# Fitting a nanobody to a Shewanella thioredoxin domain-containing protein

An arginine, with its long stalk and positively charged tip, stood out from a helix at this site on a Shewanella thioredoxin domain-containing protein. The binder facing it was a nanobody. All structures and binding effects here were computed, not measured, and may be mistaken.

Target sequence: MIRRGLMLGLWLFAGSLTAAPLLTAQSLDARAAIMAGQRWVSICWSLDCPACIRELGELKSLLPQIDRERLLLINTDADADREQEQEQLLAQLGLTALPQLSFADGQEQQGRFLLDPSWYGELPRTFFIDESGNWKGKSGLVEQQWLRQWLTQDEASKQTAQQ

Starting nanobody: QVQLVESGGGLVQPRGSLRLSCAASGFIDDLLLMSWYRQAPGKEREMVSTILANGVPINYSDSVKGRFTISRDNAKNTVYLHMNSLKPEDTAVYYCNALFLYGDPWGQGTQVTVSS

A model of the two together, with the target as the first chain:
Amino acid sequence: MIRRGLMLGLWLFAGSLTAAPLLTAQSLDARAAIMAGQRWVSICWSLDCPACIRELGELKSLLPQIDRERLLLINTDADADREQEQEQLLAQLGLTALPQLSFADGQEQQGRFLLDPSWYGELPRTFFIDESGNWKGKSGLVEQQWLRQWLTQDEASKQTAQQ
Amino acid sequence: QVQLVESGGGLVQPRGSLRLSCAASGFIDDLLLMSWYRQAPGKEREMVSTILANGVPINYSDSVKGRFTISRDNAKNTVYLHMNSLKPEDTAVYYCNALFLYGDPWGQGTQVTVSS
Repeated sequence: MIRRGLMLGLWLFAGSLTAAPLLTAQSLDARAAIMAGQRWVSICWSLDCPACIRELGELKSLLPQIDRERLLLINTDADADREQEQEQLLAQLGLTALPQLSFADGQEQQGRFLLDPSWYGELPRTFFIDESGNWKGKSGLVEQQWLRQWLTQDEASKQTAQQ
Repeated sequence: QVQLVESGGGLVQPRGSLRLSCAASGFIDDLLLMSWYRQAPGKEREMVSTILANGVPINYSDSVKGRFTISRDNAKNTVYLHMNSLKPEDTAVYYCNALFLYGDPWGQGTQVTVSS
């Protein structure tokens, strides 16, 4: 339809990745529903965390080896004034196409509690989610090889590898 | 190997200005960001400002906001710290640091002294 063509044109302008959707119980549940039955990972990061930035930089070489929908990036800055800098960093790293959520402005404590009430907010922080939806958090850097093994060793990945 | 060389330090009067430069030599393709730190005598090293490899500043310490500006010439491997309205408490050795995918080299530092 002609109107869909115009909407696609407007989507190209709106498709510039200006801001990640907010982390809420609903957005987190929606992501978990998409990933149901599969292993996936959520990676927390901040502009104030150089170790996080290095970890994100290492993801680029991993992306061809995995289903990128299994990686969720969660920005923890909780500062709406820094959204453009966050987008600029992800663009520099080639990561803008990954699924993303961001803590709401001024709500760092609420975002942490929503993800894991026992987490003190230290970064880097990675959550590994298994096929049953159980979350396991790890603070500190995560080796890329371990991320790849985690994301490729579930039942769906085993069926693909046996072909 | 990447080496960082700071320059532009010196003795300056209060309310004066100074521009520090950090030149990176060597292979820089995996550069993620660069930062200025400073260390005053008897104090711990503290972050002053940080800039992404693409030239976007992302951090200033509260003590320098509005007075210092970090910038990068994208055509050159050089980062600048423009220091205005200098105070005696800005007296320190200023260090350049770069974060790469596989390393975080430091420069040797440049002395800034603000006298009364």

Numbering runs sequentially along each chain, not by an antibody scheme. At the start, the binder's CDR1 loop lay against target Ile53, Arg54 and Gln92. CDR2 ran along target Arg82 to Gln92, and CDR3 covered target Pro50 to Glu58. Each trial made its swaps in the best binder so far, called the template, and was compared with it.

## Trial 1: Asn54Asp and Val56Ile

In the prediction, swapping asparagine 54 to aspartate and valine 56 to isoleucine appeared to compromise binding severely. These CDR2 residues had supplied a backbone hydrogen bond to target Gln92 and packing against target Gln88, respectively. The variant could not be placed reliably, so neither the new charge nor the extra bulk could be singled out.

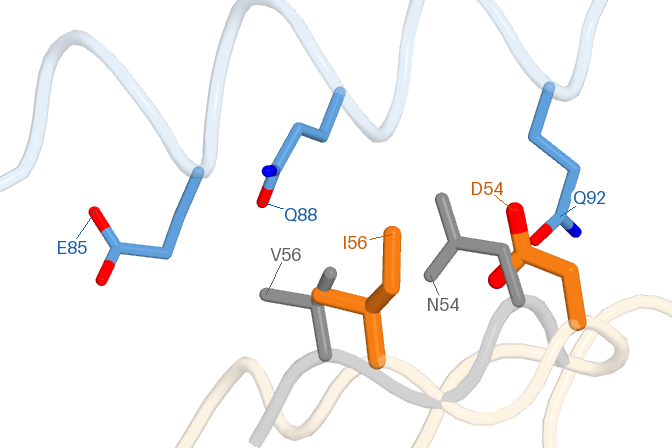
Binder Asn54Asp and Val56Ile near target Glu85, Gln88 and Gln92, with old side chains gray, new ones orange and target residues blue. Dashes in these pictures mark polar contacts in a single prediction; a bond that most other predictions lack is treated as absent in the text.

## Trial 2: Leu31Thr and Leu99Met

Were the binder to take on leucine 31 to threonine and leucine 99 to methionine, the predicted result would be a loss of binding. Leu31 in CDR1 had only grazed target Gln92, while Leu99 in CDR3 had rested on target Pro50 and Ile53. No dependable model of the new complex emerged, and the starting template stayed.

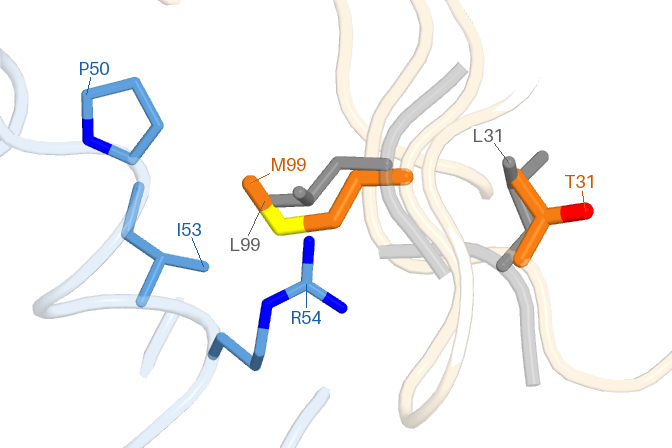
Binder Leu99Met and Leu31Thr, with target Pro50, Ile53 and Arg54.

## Trial 3: Leu32Ile and Ile58Leu

Predicted binding under leucine 32 to isoleucine and isoleucine 58 to leucine was badly impaired. Leu32 had packed against target Ile53 and Arg54, with a backbone bond to Gln92. Binder Ile58 had lain against target Glu85, with a backbone bond to Arg82. The variant's position was uncertain, but since these swaps only moved a side-chain branch, shape may have mattered as much as hydrophobicity.

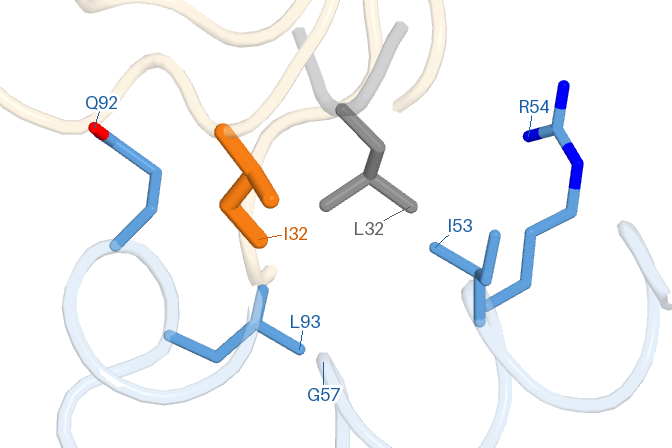
Binder Leu32Ile beside target Ile53, Arg54, Gly57, Gln92 and Leu93.

## Trial 4: Asn59Ile and Leu101Val

As modelled, asparagine 59 to isoleucine with leucine 101 to valine appeared to weaken binding. Ile59 traded hydrogen bonds to target Asp48 and Arg82 for packing against Leu47. The shorter Val101 still reached target Glu58, but lost Gly57 and the backbone bond to Arg54. Binder Leu32 and Gly103 also let go of that arginine, and the new packing apparently could not compensate.

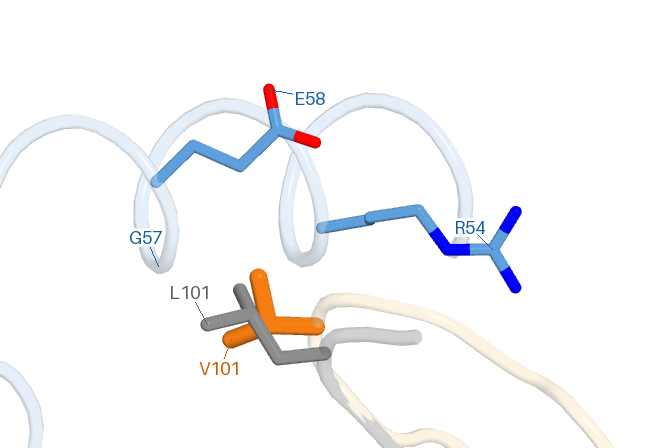
Binder Leu101Val beside target Arg54, Gly57 and Glu58.

## Trial 5: Leu99Met

Were the binder to take on leucine 99 to methionine alone, an improvement in binding would be expected. The longer, flexible side chain kept target Pro50 and Ile53 and also reached Arg54. That may have outweighed the contacts lost from binder Leu32 to target Ile53, Asn59 to Asp48, and Gly103 to Arg54. This became the template, and it cast suspicion on Thr31 in trial 2.

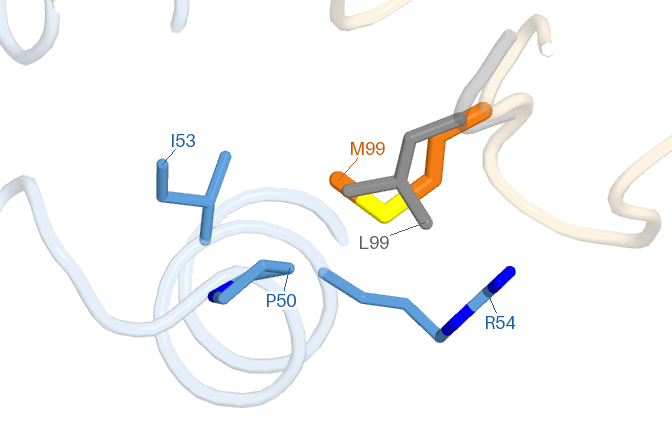
Binder Leu99Met beside target Pro50, Ile53 and Arg54.

## Trial 6: Asn54Ile and Asp104Glu

Computed binding under asparagine 54 to isoleucine and aspartate 104 to glutamate was improved. Ile54 gave up a hydrogen bond to target Gln88 but packed against Gln88 and Gln92, keeping the backbone bond to the latter. Glutamine has a hydrocarbon stalk that can suit a nonpolar neighbor. Binder Glu104 retained the aspartate's salt bridge to target Arg54, which gained a backbone bond from Gly103 and lost that from Leu101. Both swaps entered the template, with their separate contributions unknown.

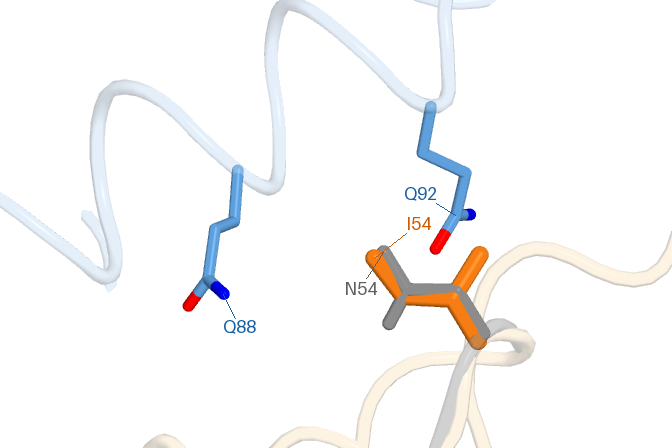
Binder Asn54Ile beside target Gln88 and Gln92.

## Trial 7: Phe100Leu

By the calculation, phenylalanine 100 to leucine appeared to compromise binding heavily. Phe100 had bonded to target Arg54 through its backbone, whereas Leu100 made no lasting contact. Binder Leu32, Leu33 and Leu52 also lost their respective holds on target Gln92, Ile53 and Leu89, as other contacts formed nearby. The ring may have supported the shape of CDR3.

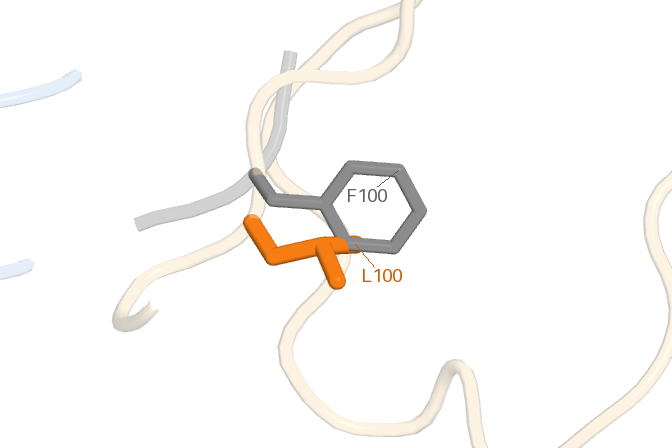
Binder Phe100Leu, with no target residue near enough to draw.

## Trial 8: Leu52Asn and Ile58Leu

Were the binder to take on leucine 52 to asparagine and isoleucine 58 to leucine, the model's result would be a large loss of binding. Leu52 had covered target Leu89, and Ile58 had packed against target Leu47 and Glu85. The variant found no trustworthy placement. An amide would be a poor partner for leucine, though Leu58 had now featured in two setbacks.

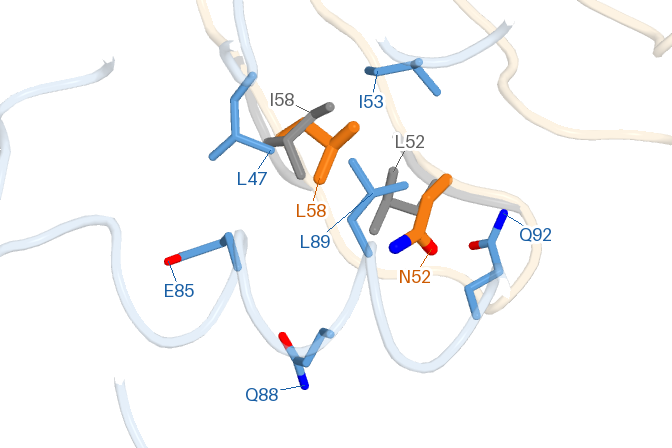
Binder Ile58Leu and Leu52Asn, laid onto the earlier design's pose, with target Leu47, Ile53, Glu85, Gln88, Leu89 and Gln92.

## Trial 9: Asn59Tyr

Predicted binding under asparagine 59 to tyrosine was greatly impaired. The small amide had hydrogen-bonded to target Arg82 and the backbone of Leu47, while the tyrosine held nothing consistently. Binder Ile58, Met99 and Gly103 lost contacts too. The ring was probably too large to put its polar group where the amide had been.

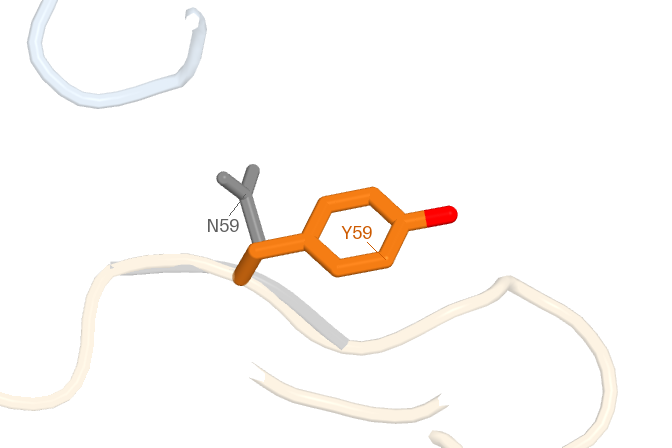
Binder Asn59Tyr, with the old binder laid onto the new pose and no target residue near enough to draw.

## Trial 10: Leu52Ile

In the prediction, leucine 52 to isoleucine appeared to be about neutral for binding. Ile52 still covered target Leu89 and added packing against Gln92, while binder Gly103 lost its bond to target Arg54. Either hydrophobic shape seemed acceptable here, and the template kept leucine.

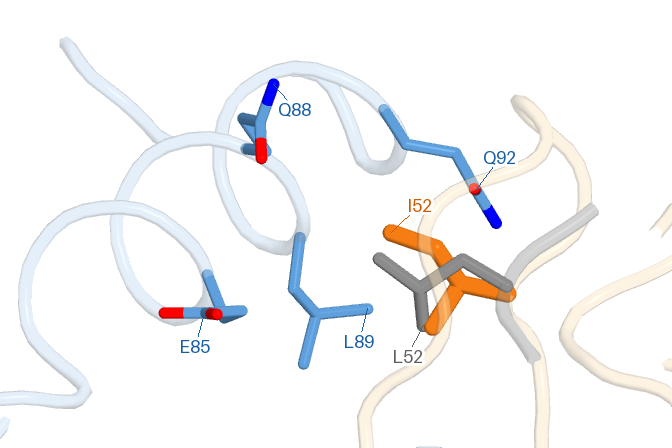
Binder Leu52Ile beside target Glu85, Gln88, Leu89 and Gln92.

## Trial 11: Asn59Asp and Leu101Trp

Were the binder to take on asparagine 59 to aspartate and leucine 101 to tryptophan, a steep loss of binding would be expected. The modelled complex was too uncertain to read. Aspartate could not donate a side-chain hydrogen bond as Asn59 may have done to the backbone of target Leu47. Tryptophan might also have crowded target Gly57 and Glu58, where Leu101 had fitted.

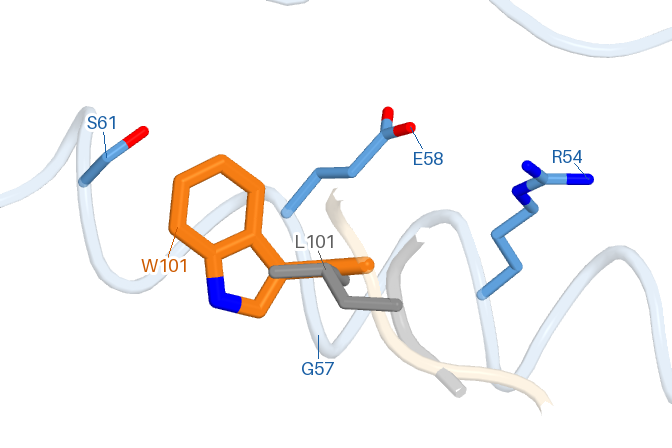
Binder Leu101Trp beside target Arg54, Gly57, Glu58 and Ser61.

## Trial 12: Ala53Met and Glu104Arg

Modelled binding under alanine 53 to methionine and glutamate 104 to arginine was severely impaired. Met53 packed against target Leu89, Gln92 and Leu93, but lost alanine's backbone bond to Gln92. Arg104 gave up the salt bridge to target Arg54, whose charge it now shared. The whole binder shifted, and its Leu32, Leu33 and Leu52 left their former partners. The added packing may have come at the cost of the overall fit.

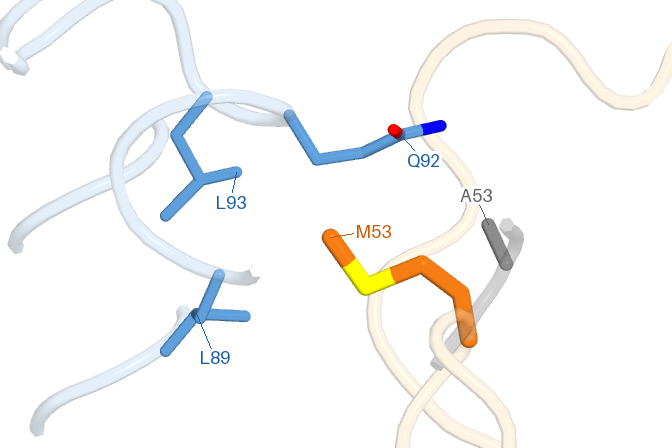
Binder Ala53Met beside target Leu89, Gln92 and Leu93.

## Trial 13: Pro57Tyr and Leu101Asn

As computed, proline 57 to tyrosine with leucine 101 to asparagine appeared to compromise binding sharply. Pro57 had merely brushed target Glu85, and Leu101 had covered target Gly57 and Glu58. No reliable binding arrangement emerged. Losing proline's rigidity in CDR2 or leucine's nonpolar surface in CDR3 could have been responsible.

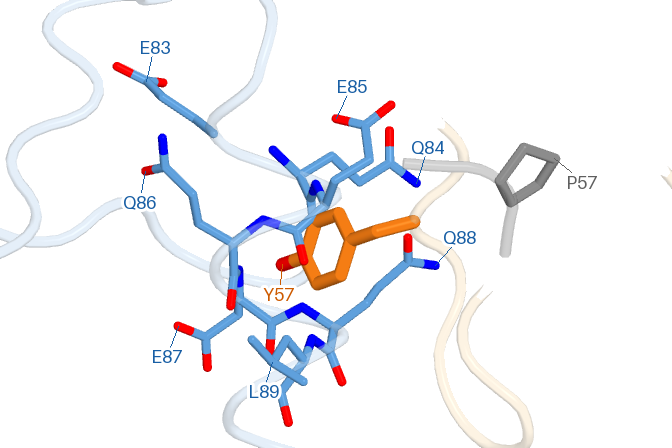
Binder Pro57Tyr, laid onto the earlier design's pose, beside target Glu83 through Leu89.

## Trial 14: Ile54Ser and Phe100Tyr

Were the binder to take on isoleucine 54 to serine and phenylalanine 100 to tyrosine, the predicted result would be weaker binding. Ser54 kept the backbone bond to target Gln92 and added a side-chain one, but no longer packed against either glutamine. Tyr100 kept its backbone bond to target Arg54, while binder Leu101 replaced Gly103 as another partner. The lost packing was a plausible cause, although the tyrosine could not be cleared.

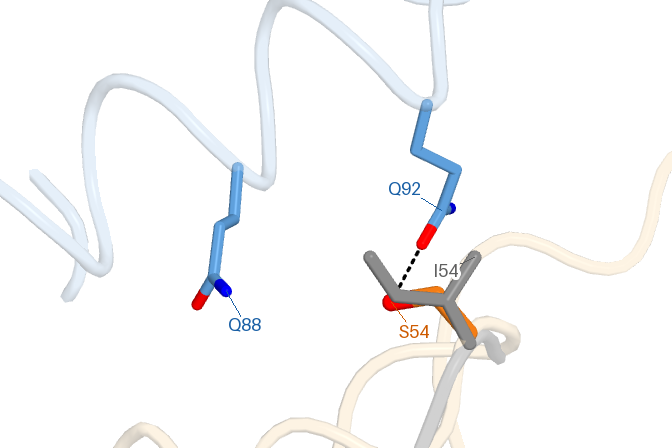
Binder Ile54Ser beside target Gln88 and Gln92.

## Trial 15: Ala53Arg and Glu104Gln

Expected binding under alanine 53 to arginine and glutamate 104 to glutamine was greatly impaired. Arg53 kept the backbone bond to target Gln92 and added packing there. Gln104 reduced the salt bridge with target Arg54 to a hydrogen bond. Charge may have mattered at either position, but these modest contact changes did not explain so large a drop.

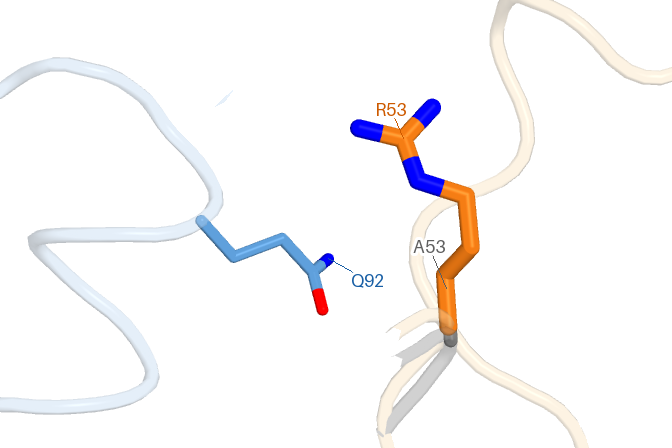
Binder Ala53Arg beside target Gln92.

## Trial 16: Met99Leu and Tyr102Arg

By the calculation, methionine 99 to leucine with tyrosine 102 to arginine appeared to boost binding. The restored Leu99 packed against target Pro50 and Arg54 but not Ile53. Neither residue at 102 touched the target consistently. Binder Leu101 regained its backbone bond to target Arg54, while Glu104 lost its salt bridge. The contacts offered no clear explanation, and both swaps passed into the template.

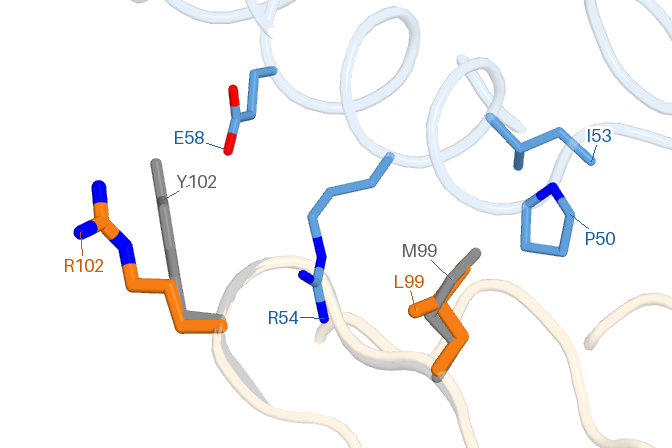
Binder Met99Leu and Tyr102Arg, with target Pro50, Ile53, Arg54 and Glu58.

## Trial 17: Ala53Gly and Ile54Ala

Were the binder to take on alanine 53 to glycine and isoleucine 54 to alanine, a large loss of binding would be predicted. Gly53 lost the backbone bond to target Gln92, and Ala54 held Gln92 but no longer reached Gln88. Binder Asn59 gained a bond to target Asp48, but Ile58 left target Leu47 and Leu101 released Arg54. Trimming both side chains may have loosened CDR2.

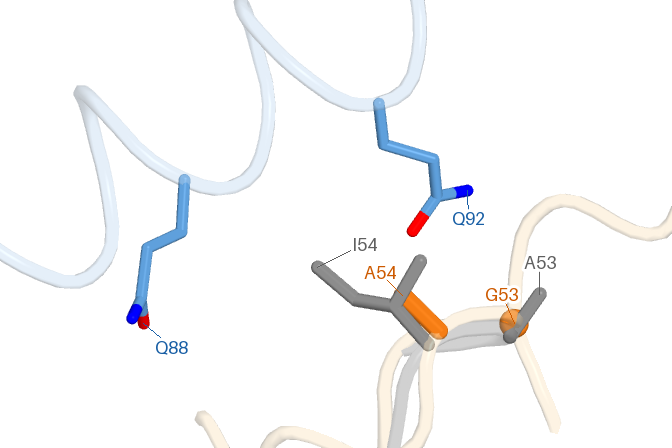
Binder Ile54Ala and Ala53Gly beside target Gln88 and Gln92.

## The resulting design

The best design came from trial 16. It differed from the start by asparagine 54 to isoleucine, tyrosine 102 to arginine and aspartate 104 to glutamate. Its predicted binding was far better, and its interface was modelled with confidence.

Final nanobody: QVQLVESGGGLVQPRGSLRLSCAASGFIDDLLLMSWYRQAPGKEREMVSTILAIGVPINYSDSVKGRFTISRDNAKNTVYLHMNSLKPEDTAVYYCNALFLRGEPWGQGTQVTVSS

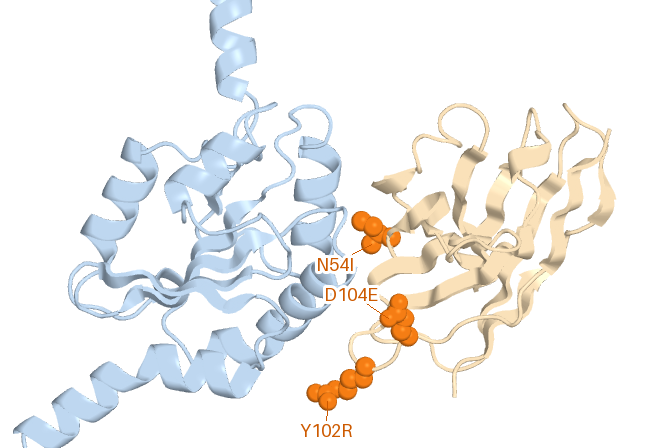
The final complex, with the target pale blue, the binder pale orange and side chains that differ from the start as orange spheres.

## What this target wants

The predictions favored backbone hydrogen bonds to two anchors: target Arg54, held by binder Phe100, Leu101 and Gly103, and target Gln92, held by binder Leu32, Ala53 and Ile54.

Around these they favored medium-sized nonpolar side chains. Binder Leu32 and Leu33 covered target Ile53, leucine or methionine at 99 met Pro50 and Arg54, and Leu101 lay on Gly57 and Glu58. In CDR2, leucine or isoleucine at 52 suited target Leu89, Ile54 and Val56 suited Gln88, and Ile58 suited Leu47 and Glu85. Binder position 59 did best with a small amide for target Arg82 and the Leu47 backbone. An acid at 104 accompanied every template, although its salt bridge was not always present.

The clearest swaps to avoid, each tested alone, were phenylalanine 100 to leucine and asparagine 59 to tyrosine. Paired swaps argued more tentatively against replacing binder Leu31, Ala53, Ile58 or Leu101, shrinking Ile54, or removing the acid at 104.